User: The target is a DUF7668 domain-containing protein from Spirosomataceae.

Target sequence: MEKNKIEITVKYLLKLIINHQFDLIFENNLYKKISKEDFEEEVLTHPGKLTMPPIYQLNNLDFYETNFDNQVWVDVPLWFDHKESDLTLSCLIYNVNEEEYKYSIEDIHVL

Starting nanobody: EVQLVESGGGVVQPGGSLRLSCVASRIDLSLLVIAWYRQTPGNQRDWLATIEDDGSADYADSVKGRFTVSRDNAKNTVYLQMNSLRPEDTALYYCRDFFGVYWGQGTLVTVSS

Predicted starting complex, target first:
């Protein structure tokens, strides 16, 4: 898997979340580990306005190996009002091939 | 329902140029990462280029320097400018959202004398 494509995948997912595109997010969500309604509730009830993490955060995400070479676990801190929060998005990123990357939202939680 | 529709294909001589369009509907293009692919009969789809929402682009080695991807958010459109076309560029060309599984009918580009 290529690091830059993992980062693009995460950035795009974050942009959809920031713009409340929950239907599109969950249409493309592979494993359905969390319901759209529960995910939406966690994001929308957190104080503040969700904003994009700075570039240095997006370039330094925590990747964790799994038992599969085409898969990584990523923990992404969510940012509100341009400040890092303790609300964390956990997702799996897969490549189907060199050019096709997919995701599964696994959890959203406070660390 | 979100849709992406390709257009602008046609017949062109070797060395010629074409500009393809990919128009998004029912979603703001500024939210999308768009990729271009092409396919010849009996082959897998080949990735050509990806353009991010901020205009950052990445290209396959086979098209670097000849193809340019760009976006016009006011028209909800992504473009693929193809220059110095070769017979091997003859293919059906597709755009899609980075995560989408939507495959339009594509737009046919034929490069022949």
């Amino acid at each position: 898997m290529e690091k830059n494509k993992i980062e693009i995948t995460v950035k795009y997912l974050l942009k959809l979340i920031i713009n409340h595109q929950f239907d599109l997010i969950f249409e493309n969500n592979l494993y359905k580990k969390i319901s759209k309604e529960d995910f939406e509730e966690e994001v929308l009830t957190h104080p503040g306005k969700l904003t994009m993490p700075p570039i240095y955060q997006l370039n330094n995400l925590d990747f964790y190996e799994t038992n599969f070479d085409n898969q990584v676990w990523v923990d992404v801190p969510l940012w509100f009002d341009h400040k890092e929060s303790d609300l964390t998005l956990s997702c799996l990123i897969y490549n189907v091939n060199e050019e096709e990357y997919k995701y599964s939202i696994e959890d959203i939680h406070v660390l | 329902e979100v849709q992406l529709v390709e257009s602008g294909g046609g017949v062109v001589q070797p060395g010629g140029s074409l500009r393809l369009s990919c128009v998004a509907s029912r979603i703001d293009l500024s939210l999308l990462v768009i990729a271009w692919y092409r396919q010849t009969p009996g082959n897998q789809r080949d990735w050509l280029a990806t353009i991010e929402d901020d205009g950052s682009a990445d290209y396959a080695d086979s098209v670097k320097g000849r193809f340019t991807v760009s976006r016009d958010n006011a028209k909800n459109t992504v473009y693929l400018q193809m220059n110095s076309l070769r017979p091997e560029d003859t293919a059906l060309y597709y755009c899609r959202d980075f995560f989408g599984v939507y495959w339009g009918q594509g737009t046919l580009v034929t490069v022949s004398s």

Expert: All structures and binding changes discussed here come from computer predictions rather than laboratory measurements.

User: Numbering sequentially along each chain, what does Gly100→Ala in the nanobody's CDR3 do?

Expert: It ranks far higher and becomes the running best. The starting nanobody cannot be placed reliably on the target, whereas Ala100 now makes a backbone hydrogen bond to the target's Lys102. Alanine may steady this version of the loop, but without a dependable starting structure that is only an inference.

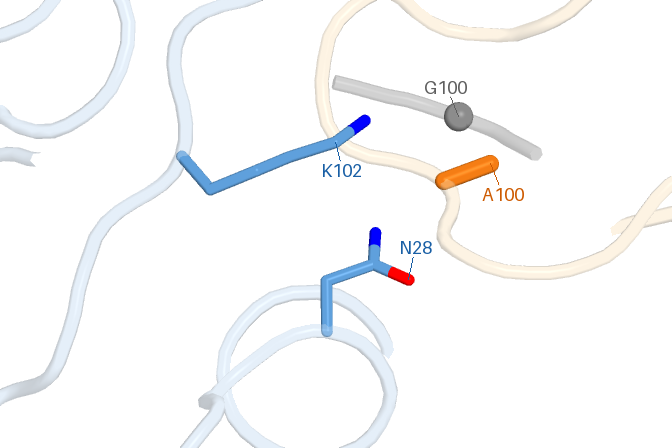
Gly100→Ala near the target's Asn28 and Lys102, with the old side chain gray, the new one orange and target residues blue. Each close-up shows one of several predicted models, with close polar atoms joined by dashes; a bond that most other predictions lack is treated as absent in the text.

User: What about Phe99→Met, next door?

Expert: The change is predicted to be tolerated, with no real gain, so Phe99 stays. Methionine keeps phenylalanine's contacts with the target's Thr9, Tyr12, Leu13 and Tyr103, but not those with Leu16 and Asn28. Backbone bonds from nanobody positions 98 and 99 to target Lys102 go, while the nanobody's Val101 gains one to Asn28. Either hydrophobic side chain seems able to cover this patch.

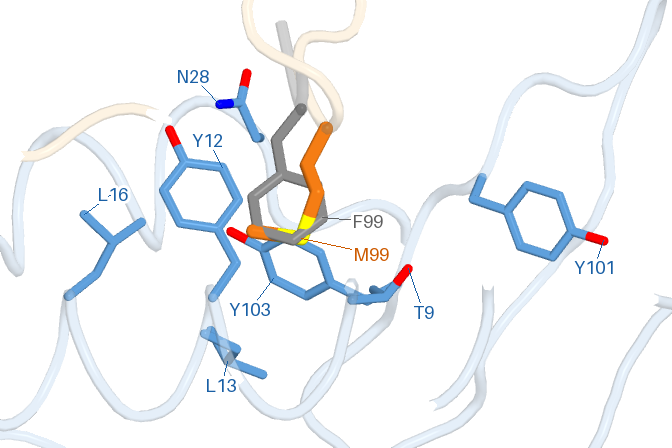
Phe99→Met among the target's Thr9, Tyr12, Leu13, Leu16, Asn28, Tyr101 and Tyr103.

User: And Ala100→Arg?

Expert: That scores below the running best. Position 100 keeps its backbone bond to the target's Lys102, but the nanobody's Phe98 loses its own, even as its Ser30 gains one to target Lys15. A long, positive side chain may be awkward beside a lysine.

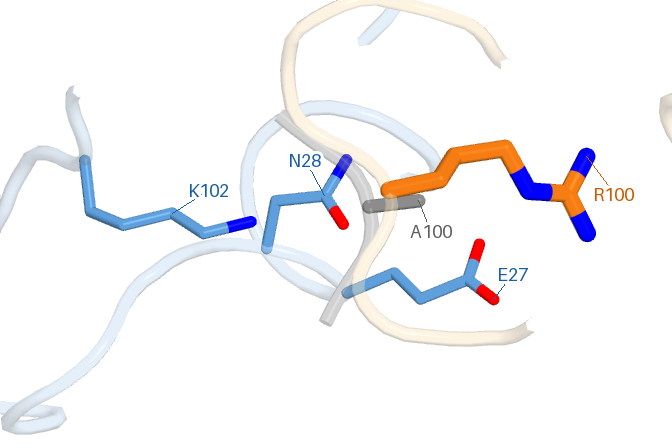
Ala100→Arg beside the target's Glu27, Asn28 and Lys102.

User: How does Phe98→Ala fare, also in CDR3?

Expert: It is predicted to boost binding greatly, and is carried forward. The ring lay against the target's Tyr12 and Tyr101; alanine keeps only the backbone bond to Lys102. The nanobody's Ser30, Leu31 and Glu52 gain contacts with target Lys15, Leu16 and Ile8, respectively, while its Val33 loses Tyr12 and its Phe99 loses Leu13. Removing bulk probably lets the other loops settle more favorably.

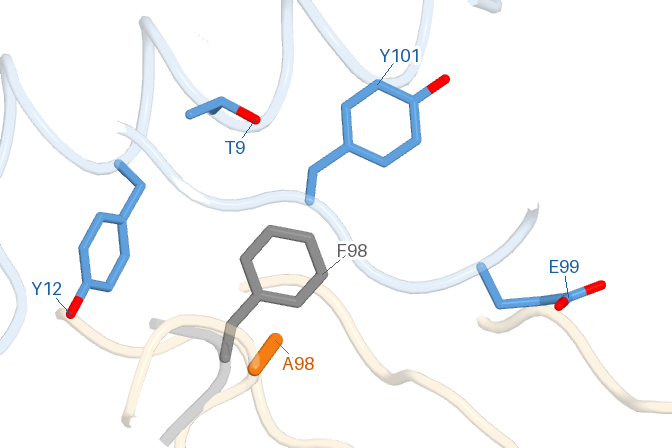
Phe98→Ala with the target's Thr9, Tyr12, Glu99 and Tyr101.

User: What happens with Leu31→Asp in CDR1?

Expert: The design ranks far lower. Leucine rests against the target's Leu16, Asn19 and Gln21, while aspartate offers only a hydrogen bond to Asn19. That apparently cannot repay the lost hydrophobic contact.

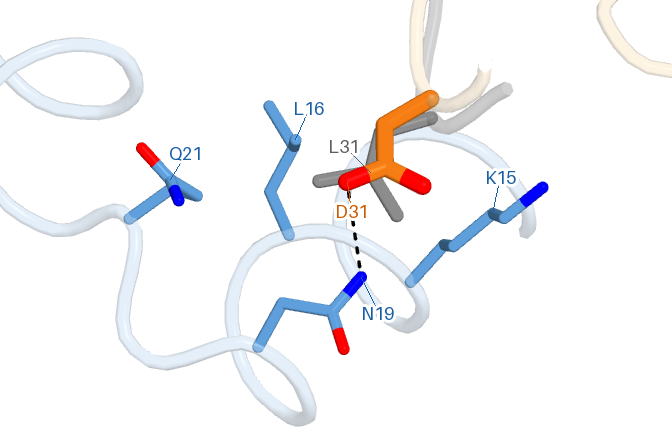
Leu31→Asp near the target's Lys15, Leu16, Asn19 and Gln21.

User: And Asp97→Gln in CDR3?

Expert: This is predicted to be severely damaging. Aspartate sits against the target's Tyr12 and hydrogen-bonds to both it and Asn28; glutamine merely grazes them and Leu24. The nanobody's Leu31, Glu52 and Asp53 also lose contacts, suggesting that the short acidic side chain anchors the wider interface.

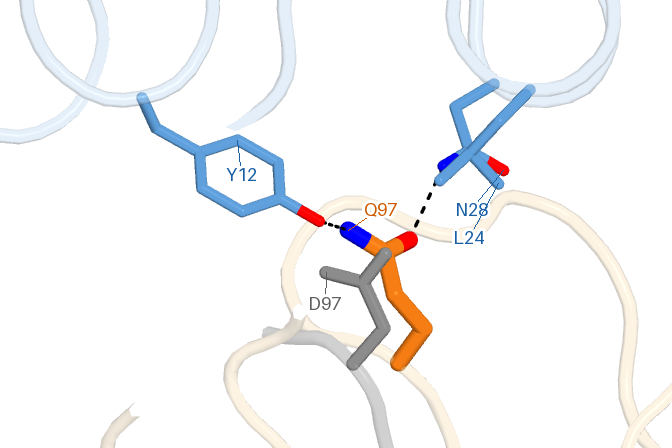
Asp97→Gln with the target's Tyr12, Leu24 and Asn28.

User: What if position 100 reverts, Ala100→Gly?

Expert: It ranks about level, and Ala100 stays. Glycine retains the backbone bond to the target's Lys102, although the nanobody's Ala98 loses its bond there and its Phe99 loses contact with target Tyr103. With Ala98 present, the methyl group at 100 seems to matter much less than it did at the start.

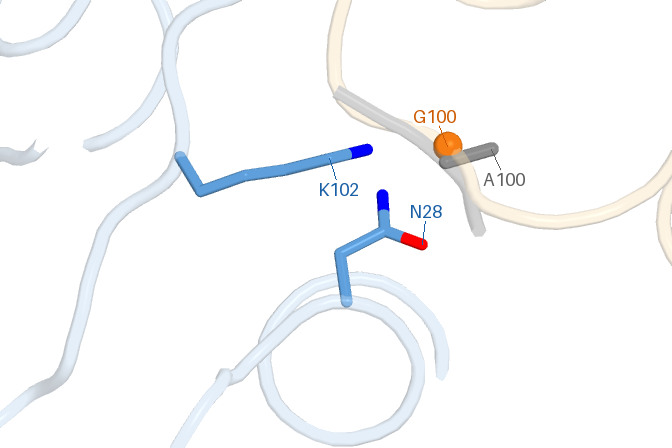
Ala100→Gly near the target's Asn28 and Lys102.

User: How about Leu31→Pro?

Expert: Predicted binding diminishes sharply. Proline touches the target's Lys15 and Leu16 but gives up Asn19 and Gln21, and the nanobody's Ser30 loses its backbone bond to Lys15. Nonpolar character alone seems insufficient; leucine's reach and less constrained backbone probably matter too.

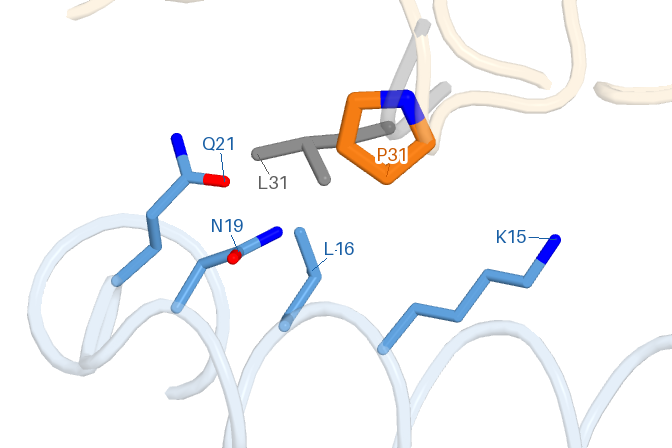
Leu31→Pro among the target's Lys15, Leu16, Asn19 and Gln21.

User: What does Ala98→Asp do?

Expert: It scores far below the running best. Alanine's backbone bonds to the target's Lys102, but with aspartate the complex is too uncertain for contacts to be read. A charge may be unwelcome in this spot.

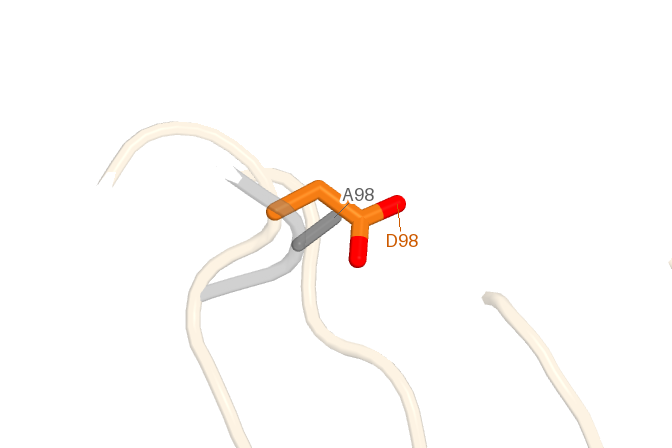
Ala98→Asp laid onto the earlier design's pose, with no target residue close enough to be drawn.

User: And Val101→His, further along CDR3?

Expert: The ranking hardly moves, so Val101 remains. Valine only brushes the target's Asn28, whereas histidine hydrogen-bonds to its backbone and leans on both Asn28 and Lys102. The added contacts bring no predicted benefit.

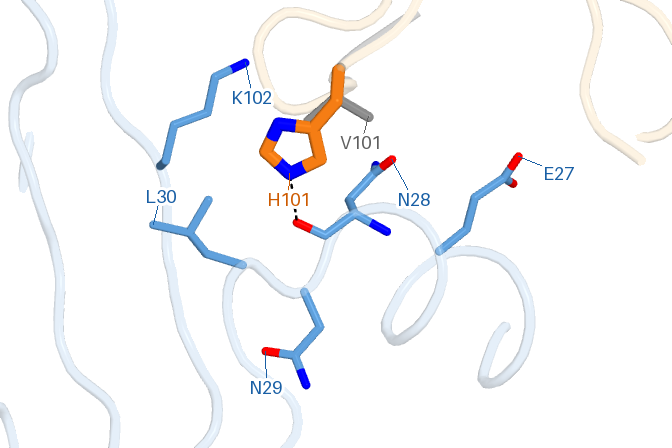
Val101→His with the target's Glu27, Asn28, Asn29, Leu30 and Lys102.

User: What about Glu52→Ile in CDR2?

Expert: It is predicted to be advantageous and becomes the running best. Both side chains meet the target's Ile8, and the nanobody's Asp53 loses some packing against target Lys15. The likely gain is chemical: a hydrophobic partner suits Ile8 better than a carboxylate that prefers water.

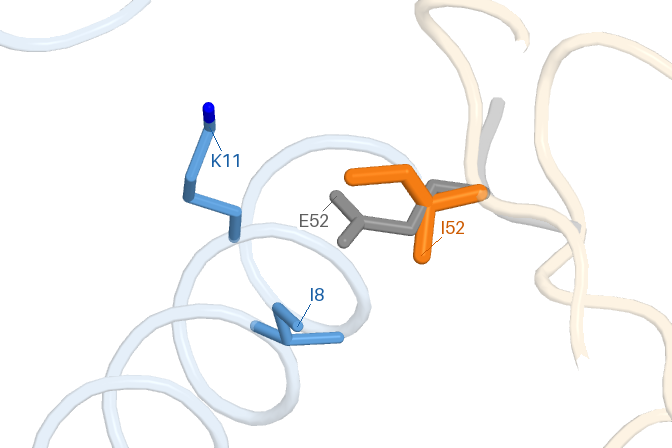
Glu52→Ile beside the target's Ile8 and Lys11.

User: How does Val33→Phe do in CDR1?

Expert: It ranks lower. Valine skims the target's Ile8 and Tyr12, and phenylalanine presses against both, but the nanobody's Ile52 loses its contact with Ile8. The ring may displace a better partner.

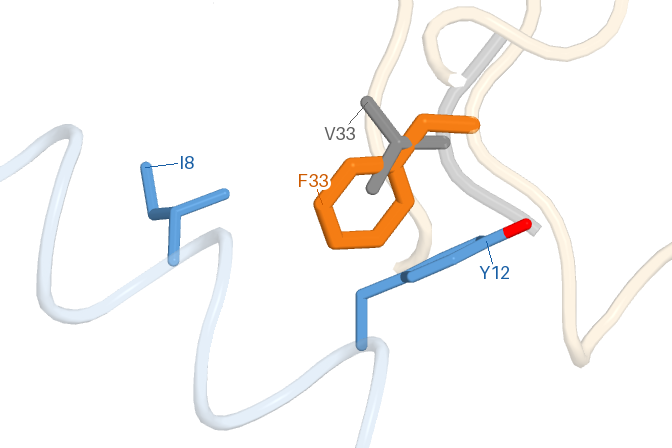
Val33→Phe with the target's Ile8 and Tyr12.

User: And Ser30→Trp in the same loop?

Expert: It scores on a par with the running best and is not kept. The backbone bond to the target's Lys15 persists, and the ring adds contact with Asn19. A bond made by the backbone plausibly survives many side chains.

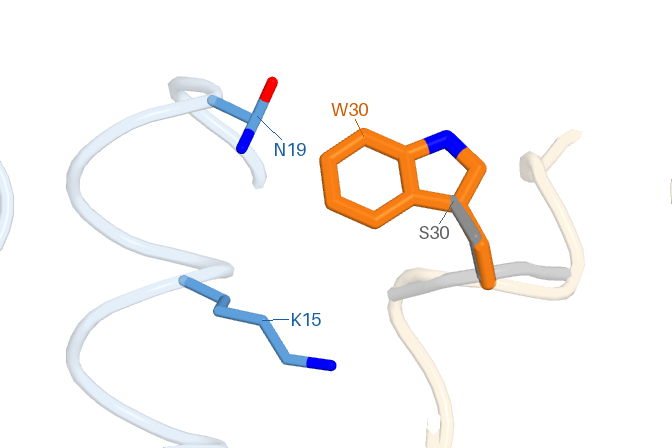
Ser30→Trp near the target's Lys15 and Asn19.

User: What happens with Ala98→Ile?

Expert: This change is predicted to diminish binding. The backbone bond to the target's Lys102 disappears, leaving a faint touch on its Tyr101. The nanobody's Asp97 loses its bond to target Asn28 and its Ile52 leaves target Ile8, although its Arg96 escapes the like charge of Lys102. Taken with phenylalanine and aspartate, this suggests that position 98 should be small and uncharged.

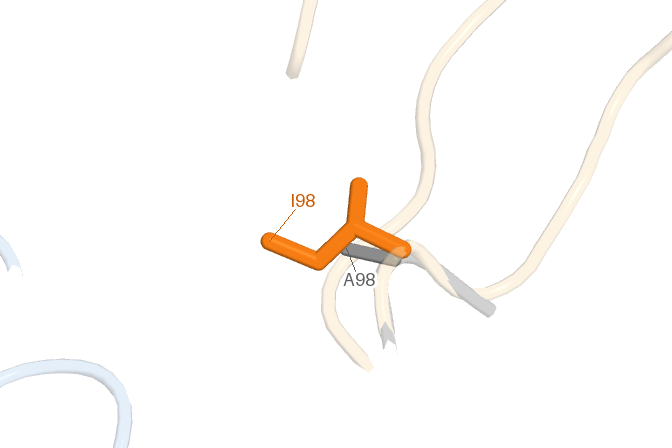
Ala98→Ile, with no target residue close enough to be drawn.

User: How about Leu32→Phe in CDR1?

Expert: It ranks much lower. Leucine lightly contacts the target's Tyr12 and Leu24. Phenylalanine sits more firmly on Leu24, but the nanobody's Asp97 loses its hydrogen bond to target Asn28, so the extra bulk may disturb that anchor.

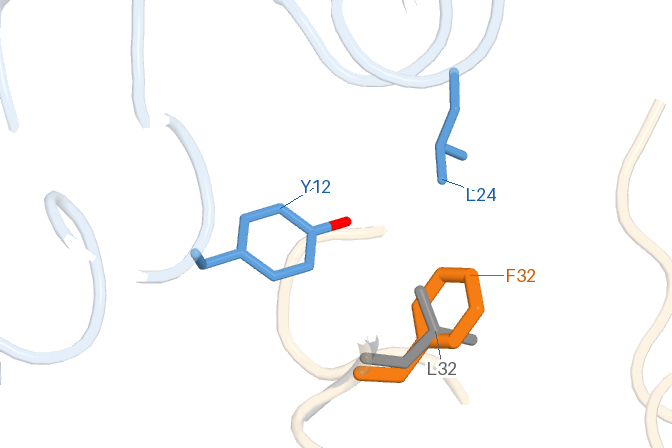
Leu32→Phe with the target's Tyr12 and Leu24.

User: And Asp97→Asn?

Expert: The design scores below the running best. Despite its similar size, asparagine loses both hydrogen bonds, to the target's Tyr12 and Asn28, and only grazes Leu24 and Asn28. Contacts shift elsewhere: the nanobody's Val2, Val33 and Ile52 gain some, while Leu31, Phe99 and Ile52 lose others. Since neither amide substitutes, the carboxylate itself appears important.

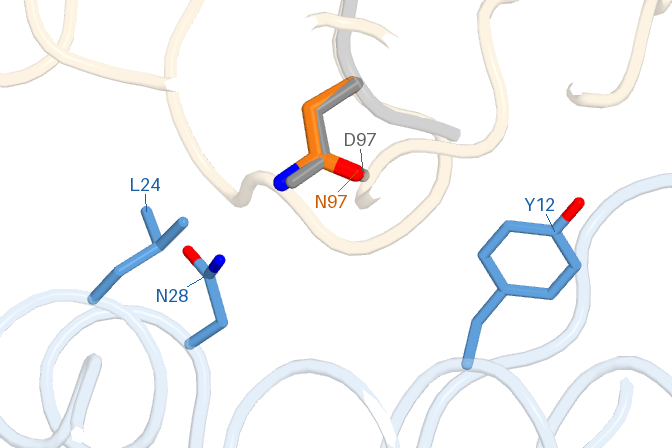
Asp97→Asn near the target's Tyr12, Leu24 and Asn28.

User: What does Ser30→Tyr do?

Expert: It is predicted to be tolerated without improving anything, so Ser30 stays. Tyrosine keeps the backbone bond to the target's Lys15 and also lies against that residue. As with tryptophan, the added ring makes little difference.

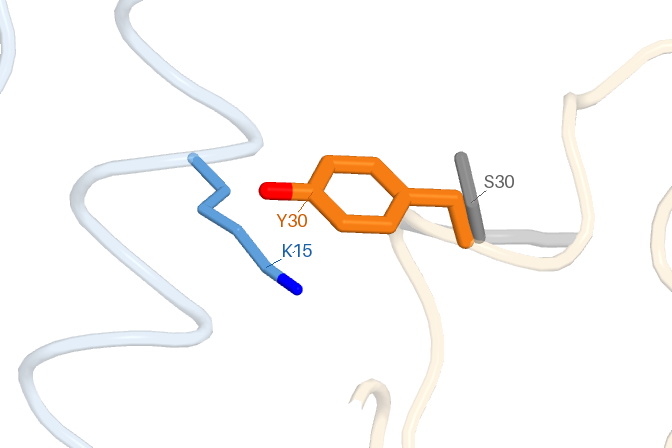
Ser30→Tyr beside the target's Lys15.

User: Which design is best overall?

Expert: The one combining Gly100→Ala, Phe98→Ala and Glu52→Ile. It ranks far above the start, and its interface is predicted with confidence.

Its sequence: EVQLVESGGGVVQPGGSLRLSCVASRIDLSLLVIAWYRQTPGNQRDWLATIIDDGSADYADSVKGRFTVSRDNAKNTVYLQMNSLRPEDTALYYCRDAFAVYWGQGTLVTVSS

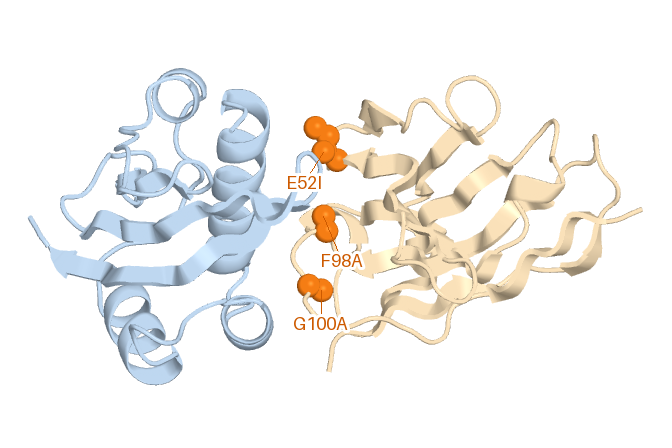
The whole final complex, with the target pale blue, the nanobody pale orange and side chains that differ from the start as orange spheres.

User: So what does this target want from a binder?

Expert: The predictions favor an interface centered on CDR3. Aspartate at 97 hydrogen-bonds to the target's Tyr12 and Asn28. Small residues, alanine at 98 and alanine or glycine at 100, suit the stretch whose backbone bonds to target Lys102. Between them, a large hydrophobic residue at 99 covers the target's Thr9, Tyr12 and Tyr103.

Around that core, they favor leucine at 31 against target Leu16 and isoleucine at 52 against target Ile8. The best design also has salt bridges from its Asp53 to target Lys15 and its Arg96 to target Glu100, though neither nanobody residue is varied here. Nanobody positions 30 and 101 accept larger side chains without gain.

The changes to avoid in the nanobody are amides at 97, bulk or negative charge at 98, arginine at 100, aspartate or proline at 31, and phenylalanine at 32 or 33. Preserving the anchoring hydrogen bonds and matching side-chain chemistry appear to count for more than adding contacts.